Scientist: The target is a MarR family transcriptional regulator, with this sequence: MAKKLVQDGSCPVATTISLLNSQWKILIMRELLLHPSERYSELQHSVAGISQKMLTQSLHEMTADGIVQRQVFPEVPPHVEYRLTELGQSMDPILKAMHNWGNQYLASHPEKRRTNKQPENDFAQKRP

The starting minibinder is: PSEEEIRQMEKREREFEAEEYKKAGNLEDAAISAAILYDKFGSEYYGKEATKLYKQVQEEKRRQ

Here is the predicted structure of the unmutated complex.
């Protein structure tokens, strides 16, 4: 309840940001919002550039934070999928708001887009 | 290192993880690691391990 937040002095906004404190966690969250449940190998493929070490660590942290869960399907051999918990799914409006705000910001600050993947061939020329 | 070398390193890392979970008595995480080894790398040994470990996890839950 609210007493815990007041007693430990935590800023609720900062707490929320800490749950997605790396680009990997943001990308994993986005993937699991788009595809409700995925195997480990599917996640690794869909999150471009993530190593096994980074994916495993991110999933462990997100699981410990209660936003991701593992689901075992009882086949022979069994398979495992990852999905958002109900808590994790509840973060969807936050990500959408950040996305919408970011799009408006980039529309008025096009110089900031160089860290985004451009659809044109600017990537091949390594533009600063 | 080559892509095949990286793949083999990742496989060995996961194998080590699975065995460490087994030694610690963490049967559920061991079963999950074994299942990933079968799914990603085609390890038939770990497919059988995942099946065995998952059955043990289910038996323990049934007793509770």
């Amino acid at each position: 309840m609210a007493k815990k937040l007041v007693q430990d002095g935590s800023c609720p906004v900062a707490t929320t940001i800490s749950l997605l404190n790396s680009q990997w966690k943001i990308l994993i969250m986005r993937e699991l919002l788009l595809h409700p449940s995925e195997r480990y190998s599917e996640l690794q493929h869909s999150v471009a550039g993530i190593s096994q070490k980074m994916l495993t660590q991110s999933l462990h942290e997100m699981t410990a934070d209660g936003i991701v869960q593992r689901q075992v399907f009882p086949e022979v051999p069994p398979h495992v999928e990852y999905r958002l918990t109900e808590l994790g799914q509840s973060m969807d409006p936050i990500l959408k708001a950040m996305h919408n705000w970011g799009n408006q910001y980039l529309a008025s600050h096009p110089e900031k887009r160089r860290t985004n993947k451009q659809p044109e061939n600017d990537f091949a020329q390594k533009r600063p | 290192p080559s892509e095949e070398e990286i793949r083999q390193m990742e496989k060995r890392e996961r194998e080590f993880e699975a065995e460490e979970y087994k030694k610690a008595g963490n049967l559920e995480d061991a079963a999950i690691s074994a299942a990933i080894l079968y799914d990603k790398f085609g390890s038939e040994y770990y497919g059988k391990e995942a099946t065995k470990l998952y059955k043990q996890v289910q038996e323990e839950k049934r007793r509770q």

All structures and binding outcomes here are computed predictions, not measurements.

The first mutant changes the binder from R to A at position 14 and A to K at position 35. What happens?

Colleague: In helix 1, R14 hydrogen-bonds to target Y40 and T56 and rests against Y40 and Q52. In helix 2, A35 just grazes target P78 and V80. The mutant ranks lower than the start and has no reliable bound arrangement. Lost packing or crowding by lysine could be responsible, but the swaps cannot be separated.

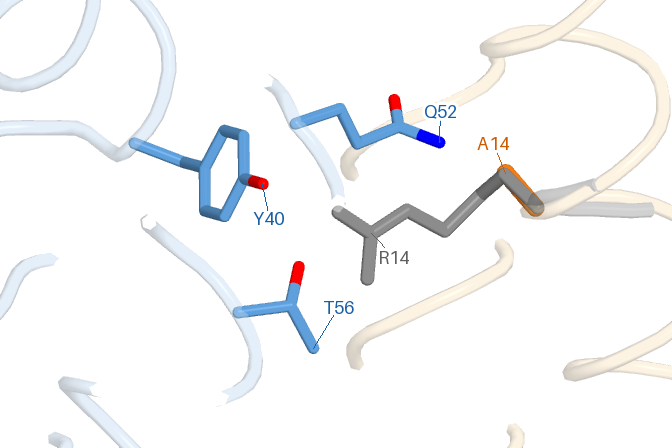
R to A at position 14, overlaid on the earlier pose near target Y40, Q52 and T56, with the old side chain gray, the new one orange and target residues blue. Only one of the repeated predictions is pictured each time, with dashes for its possible hydrogen bonds; a bond that most other predictions lack is treated as absent in the text.

Scientist: What about A to L at position 50?

Colleague: A50, in helix 3, sits against target P78. Predicted binding is weaker, and the binder's placement becomes uncertain. There may be room for only a small side chain here.

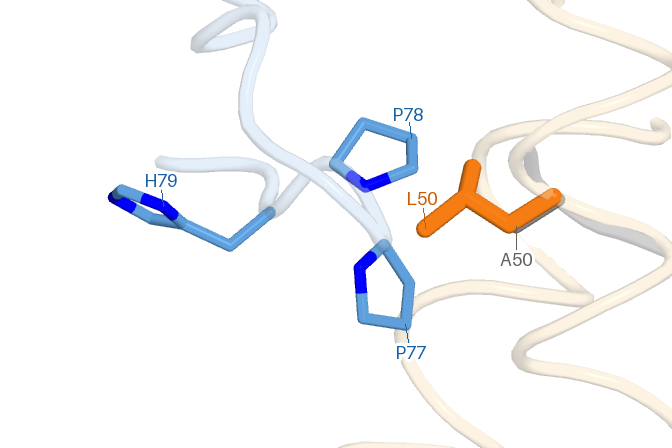
A to L at position 50, overlaid on the earlier pose beside target P77, P78 and H79.

Scientist: And E to A at position 13?

Colleague: E13 hydrogen-bonds to target Q52 from helix 1. This mutant ranks lower, with no dependable model of the complex. Alanine's side chain cannot make that bond, which may matter in the starting design.

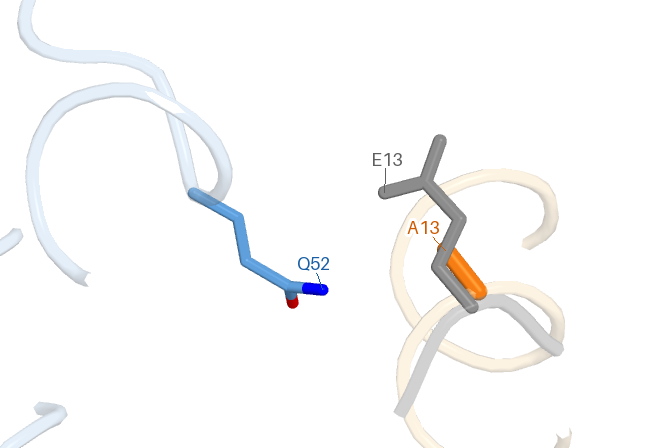
E to A at position 13, with target Q52.

Scientist: Suppose we combine E to D at position 10 with E to K at position 13?

Colleague: Both glutamates meet target Q52, E10 through packing and a backbone hydrogen bond, E13 through its own hydrogen bond. The pair weakens predicted binding and leaves the new contacts unclear. Shortening one side chain or reversing the other's charge might unsettle this patch.

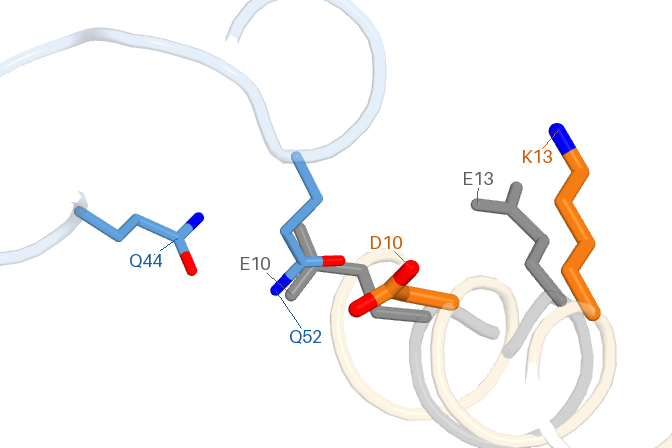
E to D at position 10 and E to K at position 13, with target Q44 and Q52.

Scientist: How about D to W at position 29, with A to I at position 50?

Colleague: D29, in helix 2, forms a salt bridge with target R70, while A50 touches target P78. The result ranks lower and cannot be placed reliably on the target. Tryptophan gives up the charge pairing and isoleucine adds bulk, so either could be at fault.

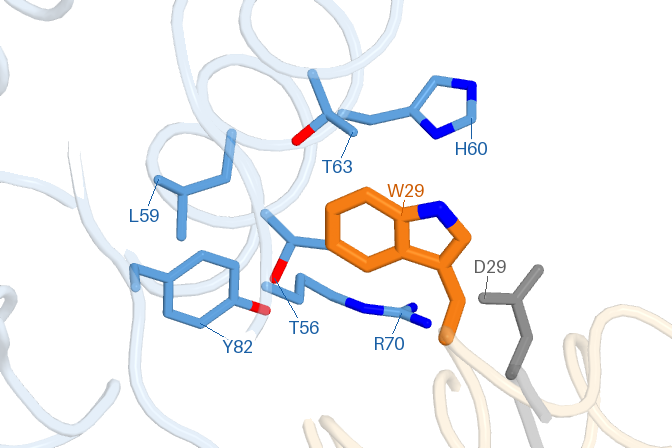
D to W at position 29, with target residues including H60, R70 and Y82.

Scientist: What does K to Q at position 40 do?

Colleague: The binder's K40, in helix 2, lies against target S41 and hydrogen-bonds to Q44. Predicted binding is about the same, so the swap is not kept. Glutamine retains the bond and leans on target Y40, which suggests it can stand in for lysine here. Elsewhere, binder E10 gains a hydrogen bond to the backbone of target Q52, while E13 loses its bond to that residue.

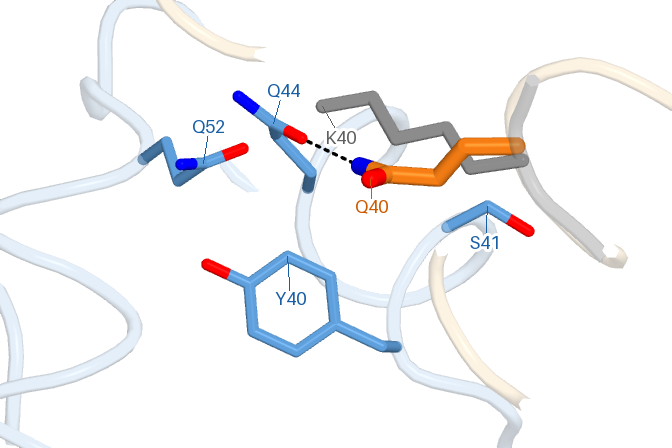
K to Q at position 40, with target Y40, S41, Q44 and Q52.

Scientist: And F to L at position 41?

Colleague: F41, in helix 2, has no lasting contact with the target. The ranking hardly moves, and the start remains the current lead. Leucine makes no steady contact either, which probably explains the tolerance. The same exchange of bonds from binder E13 to E10 appears at target Q52.

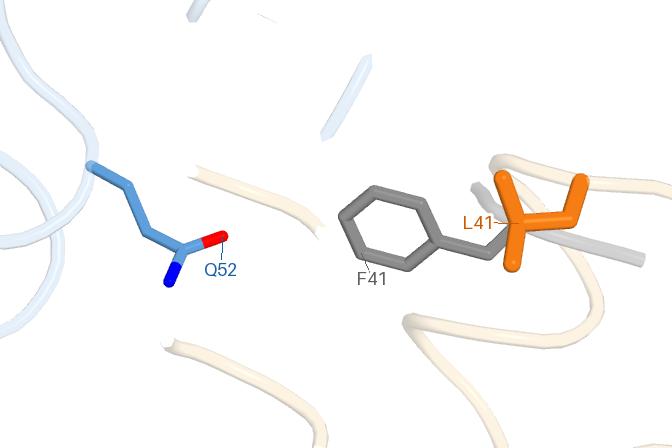
F to L at position 41, with target Q52.

Scientist: What comes of A to L at position 31?

Colleague: A31, also in helix 2, makes no consistent target contact. Predicted binding is much stronger, and this mutant becomes the current lead. Leucine reaches target V72, on a strand. The gain likely comes from burying hydrophobic surface that alanine is too short to cover.

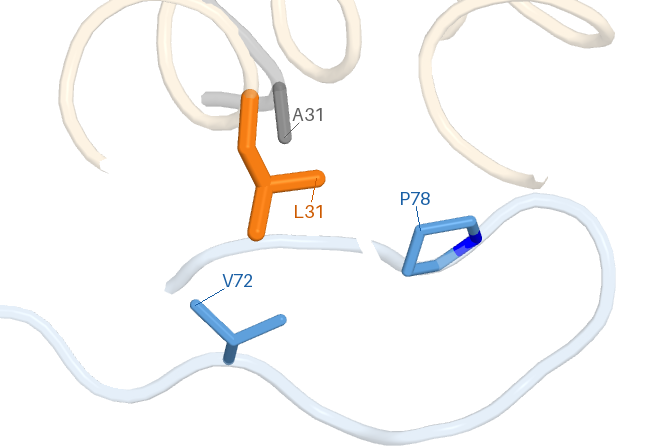
A to L at position 31, with target V72 and P78.

Scientist: Building on that, what about E to L at position 10?

Colleague: E10 still has its packing and backbone hydrogen bond with target Q52. The mutant ranks far lower. Leucine keeps both interactions, so the contacts do not explain the drop. Glutamate's charge or polarity may matter.

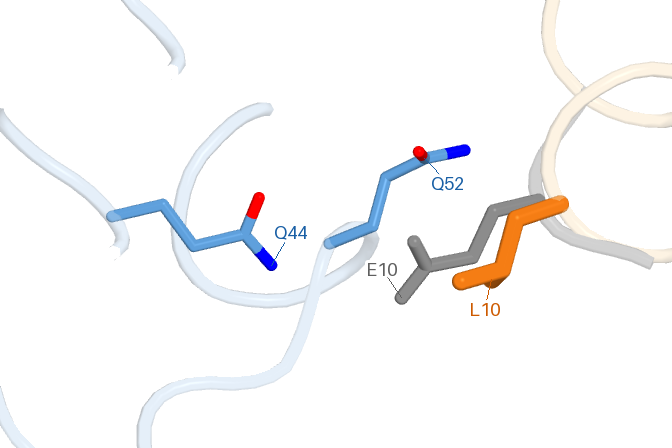
E to L at position 10, with target Q44 and Q52.

Scientist: And K to E at position 55?

Colleague: K55 is in helix 3, without a stable target contact. Predicted binding is essentially unchanged, and lysine stays. Glutamate also finds no partner on the target, so the charge here seems to matter little.

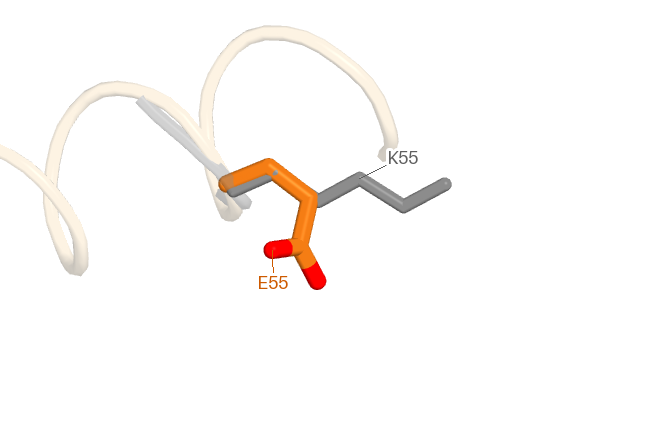
K to E at position 55, with no target residue near enough to draw.

Scientist: How does I to Y at position 32 fare alongside Y to M at position 54?

Colleague: I32, in helix 2, nestles against target R70 and V80, and Y54, in helix 3, covers target V72 and P74. Together the swaps make predicted binding far weaker. Those contacts all persist, with tyrosine adding target V72 and methionine adding P78. The contacts alone do not account for the loss, though a poorer shape match at either position might.

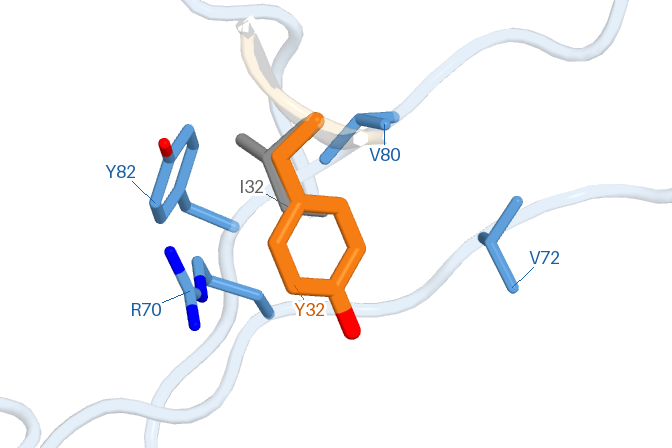
I to Y at position 32, with target R70, V72, V80 and Y82.

Scientist: What about R to M at position 14, plus S to D at position 43?

Colleague: R14 has its hydrogen bonds to target Y40 and T56 and its packing against Y40 and Q52. Binder S43, in a loop, has no regular target contact. This mutant ranks higher and becomes the current lead, carrying both swaps along with L31.

M14 keeps the packing without the hydrogen bonds, and D43 makes no steady contact. Binder K40 now also touches target Y40 and hydrogen-bonds to Q52, while binder E13 loses its bond to Q52. A long, flexible nonpolar chain may suit the target's tyrosine ring, but neither swap can take the credit alone.

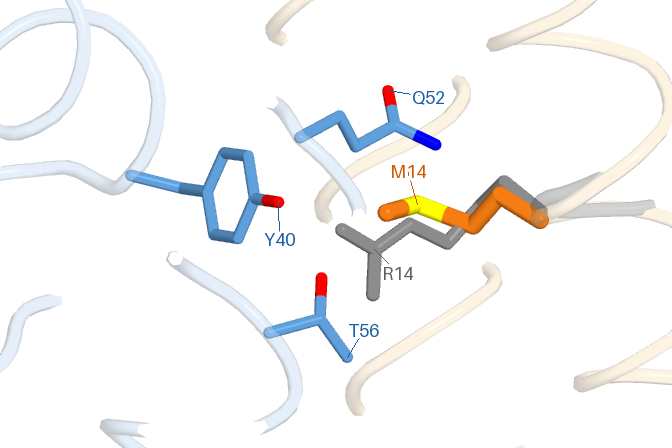
R to M at position 14, with the old binder overlaid on the new pose near target Y40, Q52 and T56.

Scientist: What happens with L to K at position 31?

Colleague: L31 rests on target V72. With lysine, predicted binding is much weaker. The new side chain only brushes the valine, supporting the idea that this spot rewards hydrophobic packing and suits a charged group poorly.

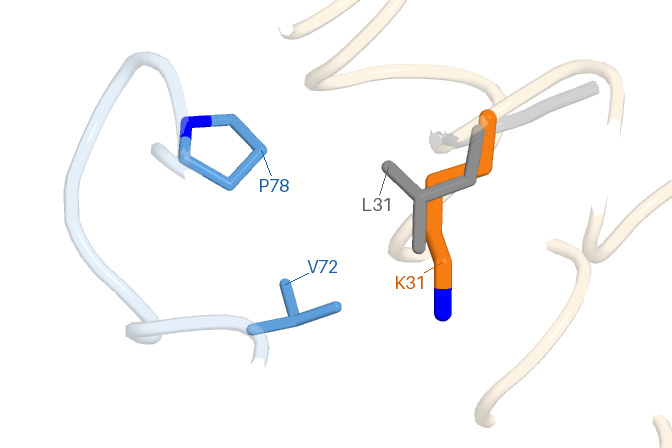
L to K at position 31, with target V72 and P78.

Scientist: And A to V at position 35, together with A to M at position 50?

Colleague: A35 skims target P78 and V80, and A50 sits on P78. The mutant ranks far below the current lead. Valine presses against target H79 and V80, methionine stays on P78, and binder D29 gains a hydrogen bond to target H60. The added contacts do not explain the loss. Perhaps one or both larger side chains disturb a close fit.

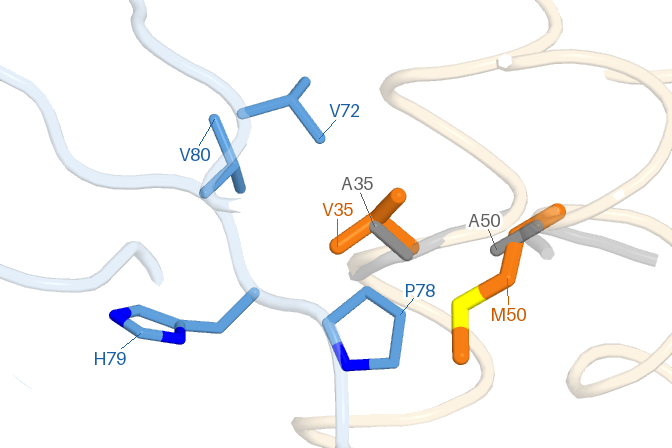
A to V at position 35 and A to M at position 50, with target V72, P78, H79 and V80.

Scientist: How about D to E at position 29?

Colleague: D29 supplies the salt bridge to target R70. The two designs rank about level, so aspartate stays. Glutamate forms the same bridge, suggesting that negative charge matters more than exact length.

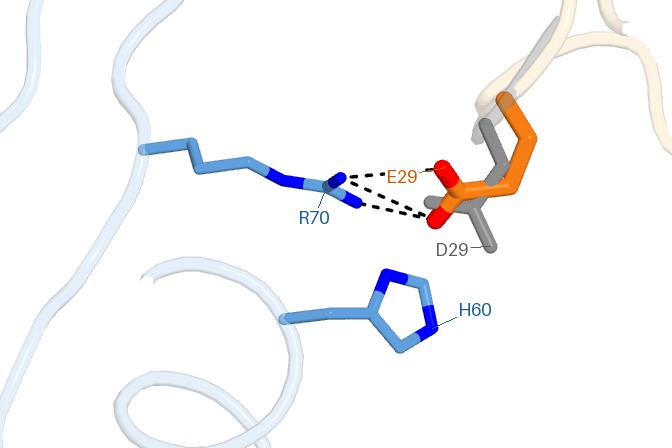
D to E at position 29, with target H60 and R70.

Scientist: What if E to M at position 10 comes with K to L at position 40?

Colleague: E10 meets target Q52 through packing and a backbone hydrogen bond. K40 lies along target Y40 and S41 and hydrogen-bonds to Q44 and Q52. Predicted binding comes out far weaker. Both replacements keep the packing but lose those bonds, although binder D39 gains one to the backbone of target S41. This polar patch probably needs polar partners, but each swap's share is unknown.

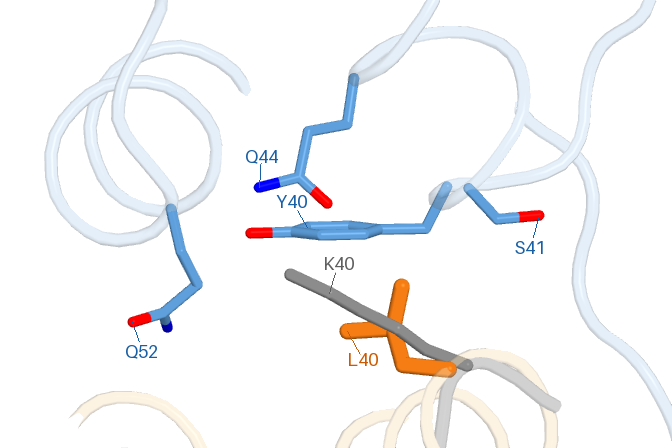
K to L at position 40, with target Y40, S41, Q44 and Q52.

Scientist: And K to R at position 40?

Colleague: Lysine again starts with its contacts to target Y40, S41, Q44 and Q52. Arginine ranks lower. It keeps the charge, packing and hydrogen-bond partners, so the contacts offer no explanation. Its broader tip may fit less comfortably.

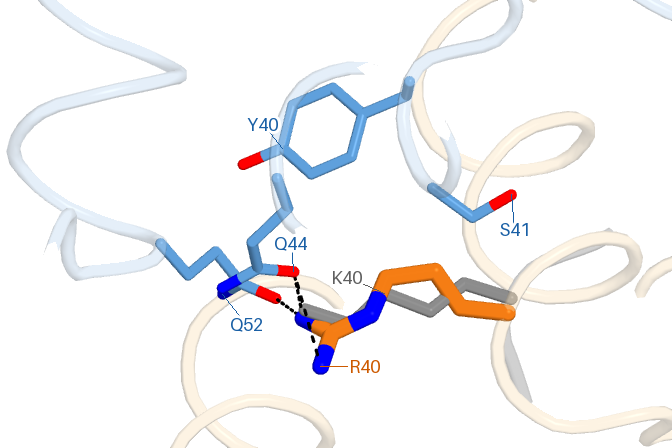
K to R at position 40, with target Y40, S41, Q44 and Q52.

Scientist: What does I to Y at position 32 do by itself?

Colleague: I32 sits against target R70 and V80. Predicted binding is weaker than for the current lead. Tyrosine keeps both contacts and adds target V72, as it does in the double mutant. That leaves the loss unexplained, though the ring may be too bulky or its hydroxyl poorly accommodated.

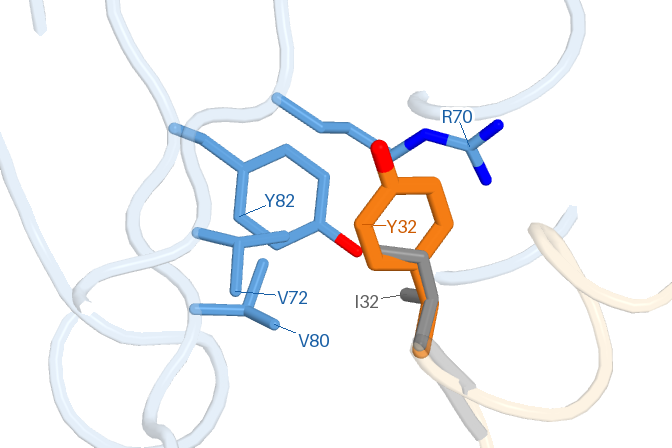
I to Y at position 32, with target R70, V72, V80 and Y82.

Scientist: Which design ranks highest overall?

Colleague: The one with A to L at position 31, R to M at position 14 and S to D at position 43. Its predicted binding is far stronger than the start's, and its interface is modelled with confidence.

Its sequence is: PSEEEIRQMEKREMEFEAEEYKKAGNLEDALISAAILYDKFGDEYYGKEATKLYKQVQEEKRRQ

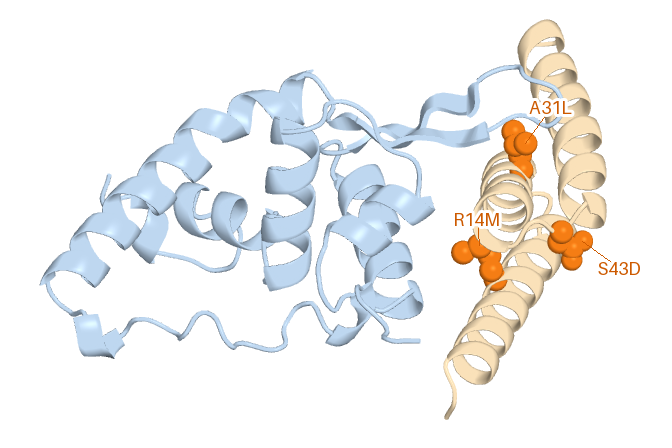
The whole final complex, with the target pale blue, the binder pale orange and side chains that differ from the start as orange spheres.

Scientist: So what does this target want from a binder?

Colleague: The predictions favor well-fitted hydrophobic packing on the target's strands and proline-rich loop. The clearest gain is leucine at binder position 31, against target V72. Nearby, binder I32 meets target R70 and V80, and binder Y54 covers target V72, P74 and P78. Small alanines are favored at position 50 and, less certainly, at 35.

Around target Q44 and Q52, the predictions favor glutamate at binder position 10 and lysine at 40, with methionine at 14 lying against target Y40 and Q52. Either acidic residue at position 29 can pair with target R70. Binder I36, Y38 and D39 complete the interface at target Y40, P77 and R39, respectively, though no swap tests them.

The predictions argue against lysine at 31, tyrosine at 32, extra bulk at 50, leucine at 10 and arginine at 40. Several lower-ranking mutants gain contacts, so touching more of the target is not enough to strengthen predicted binding.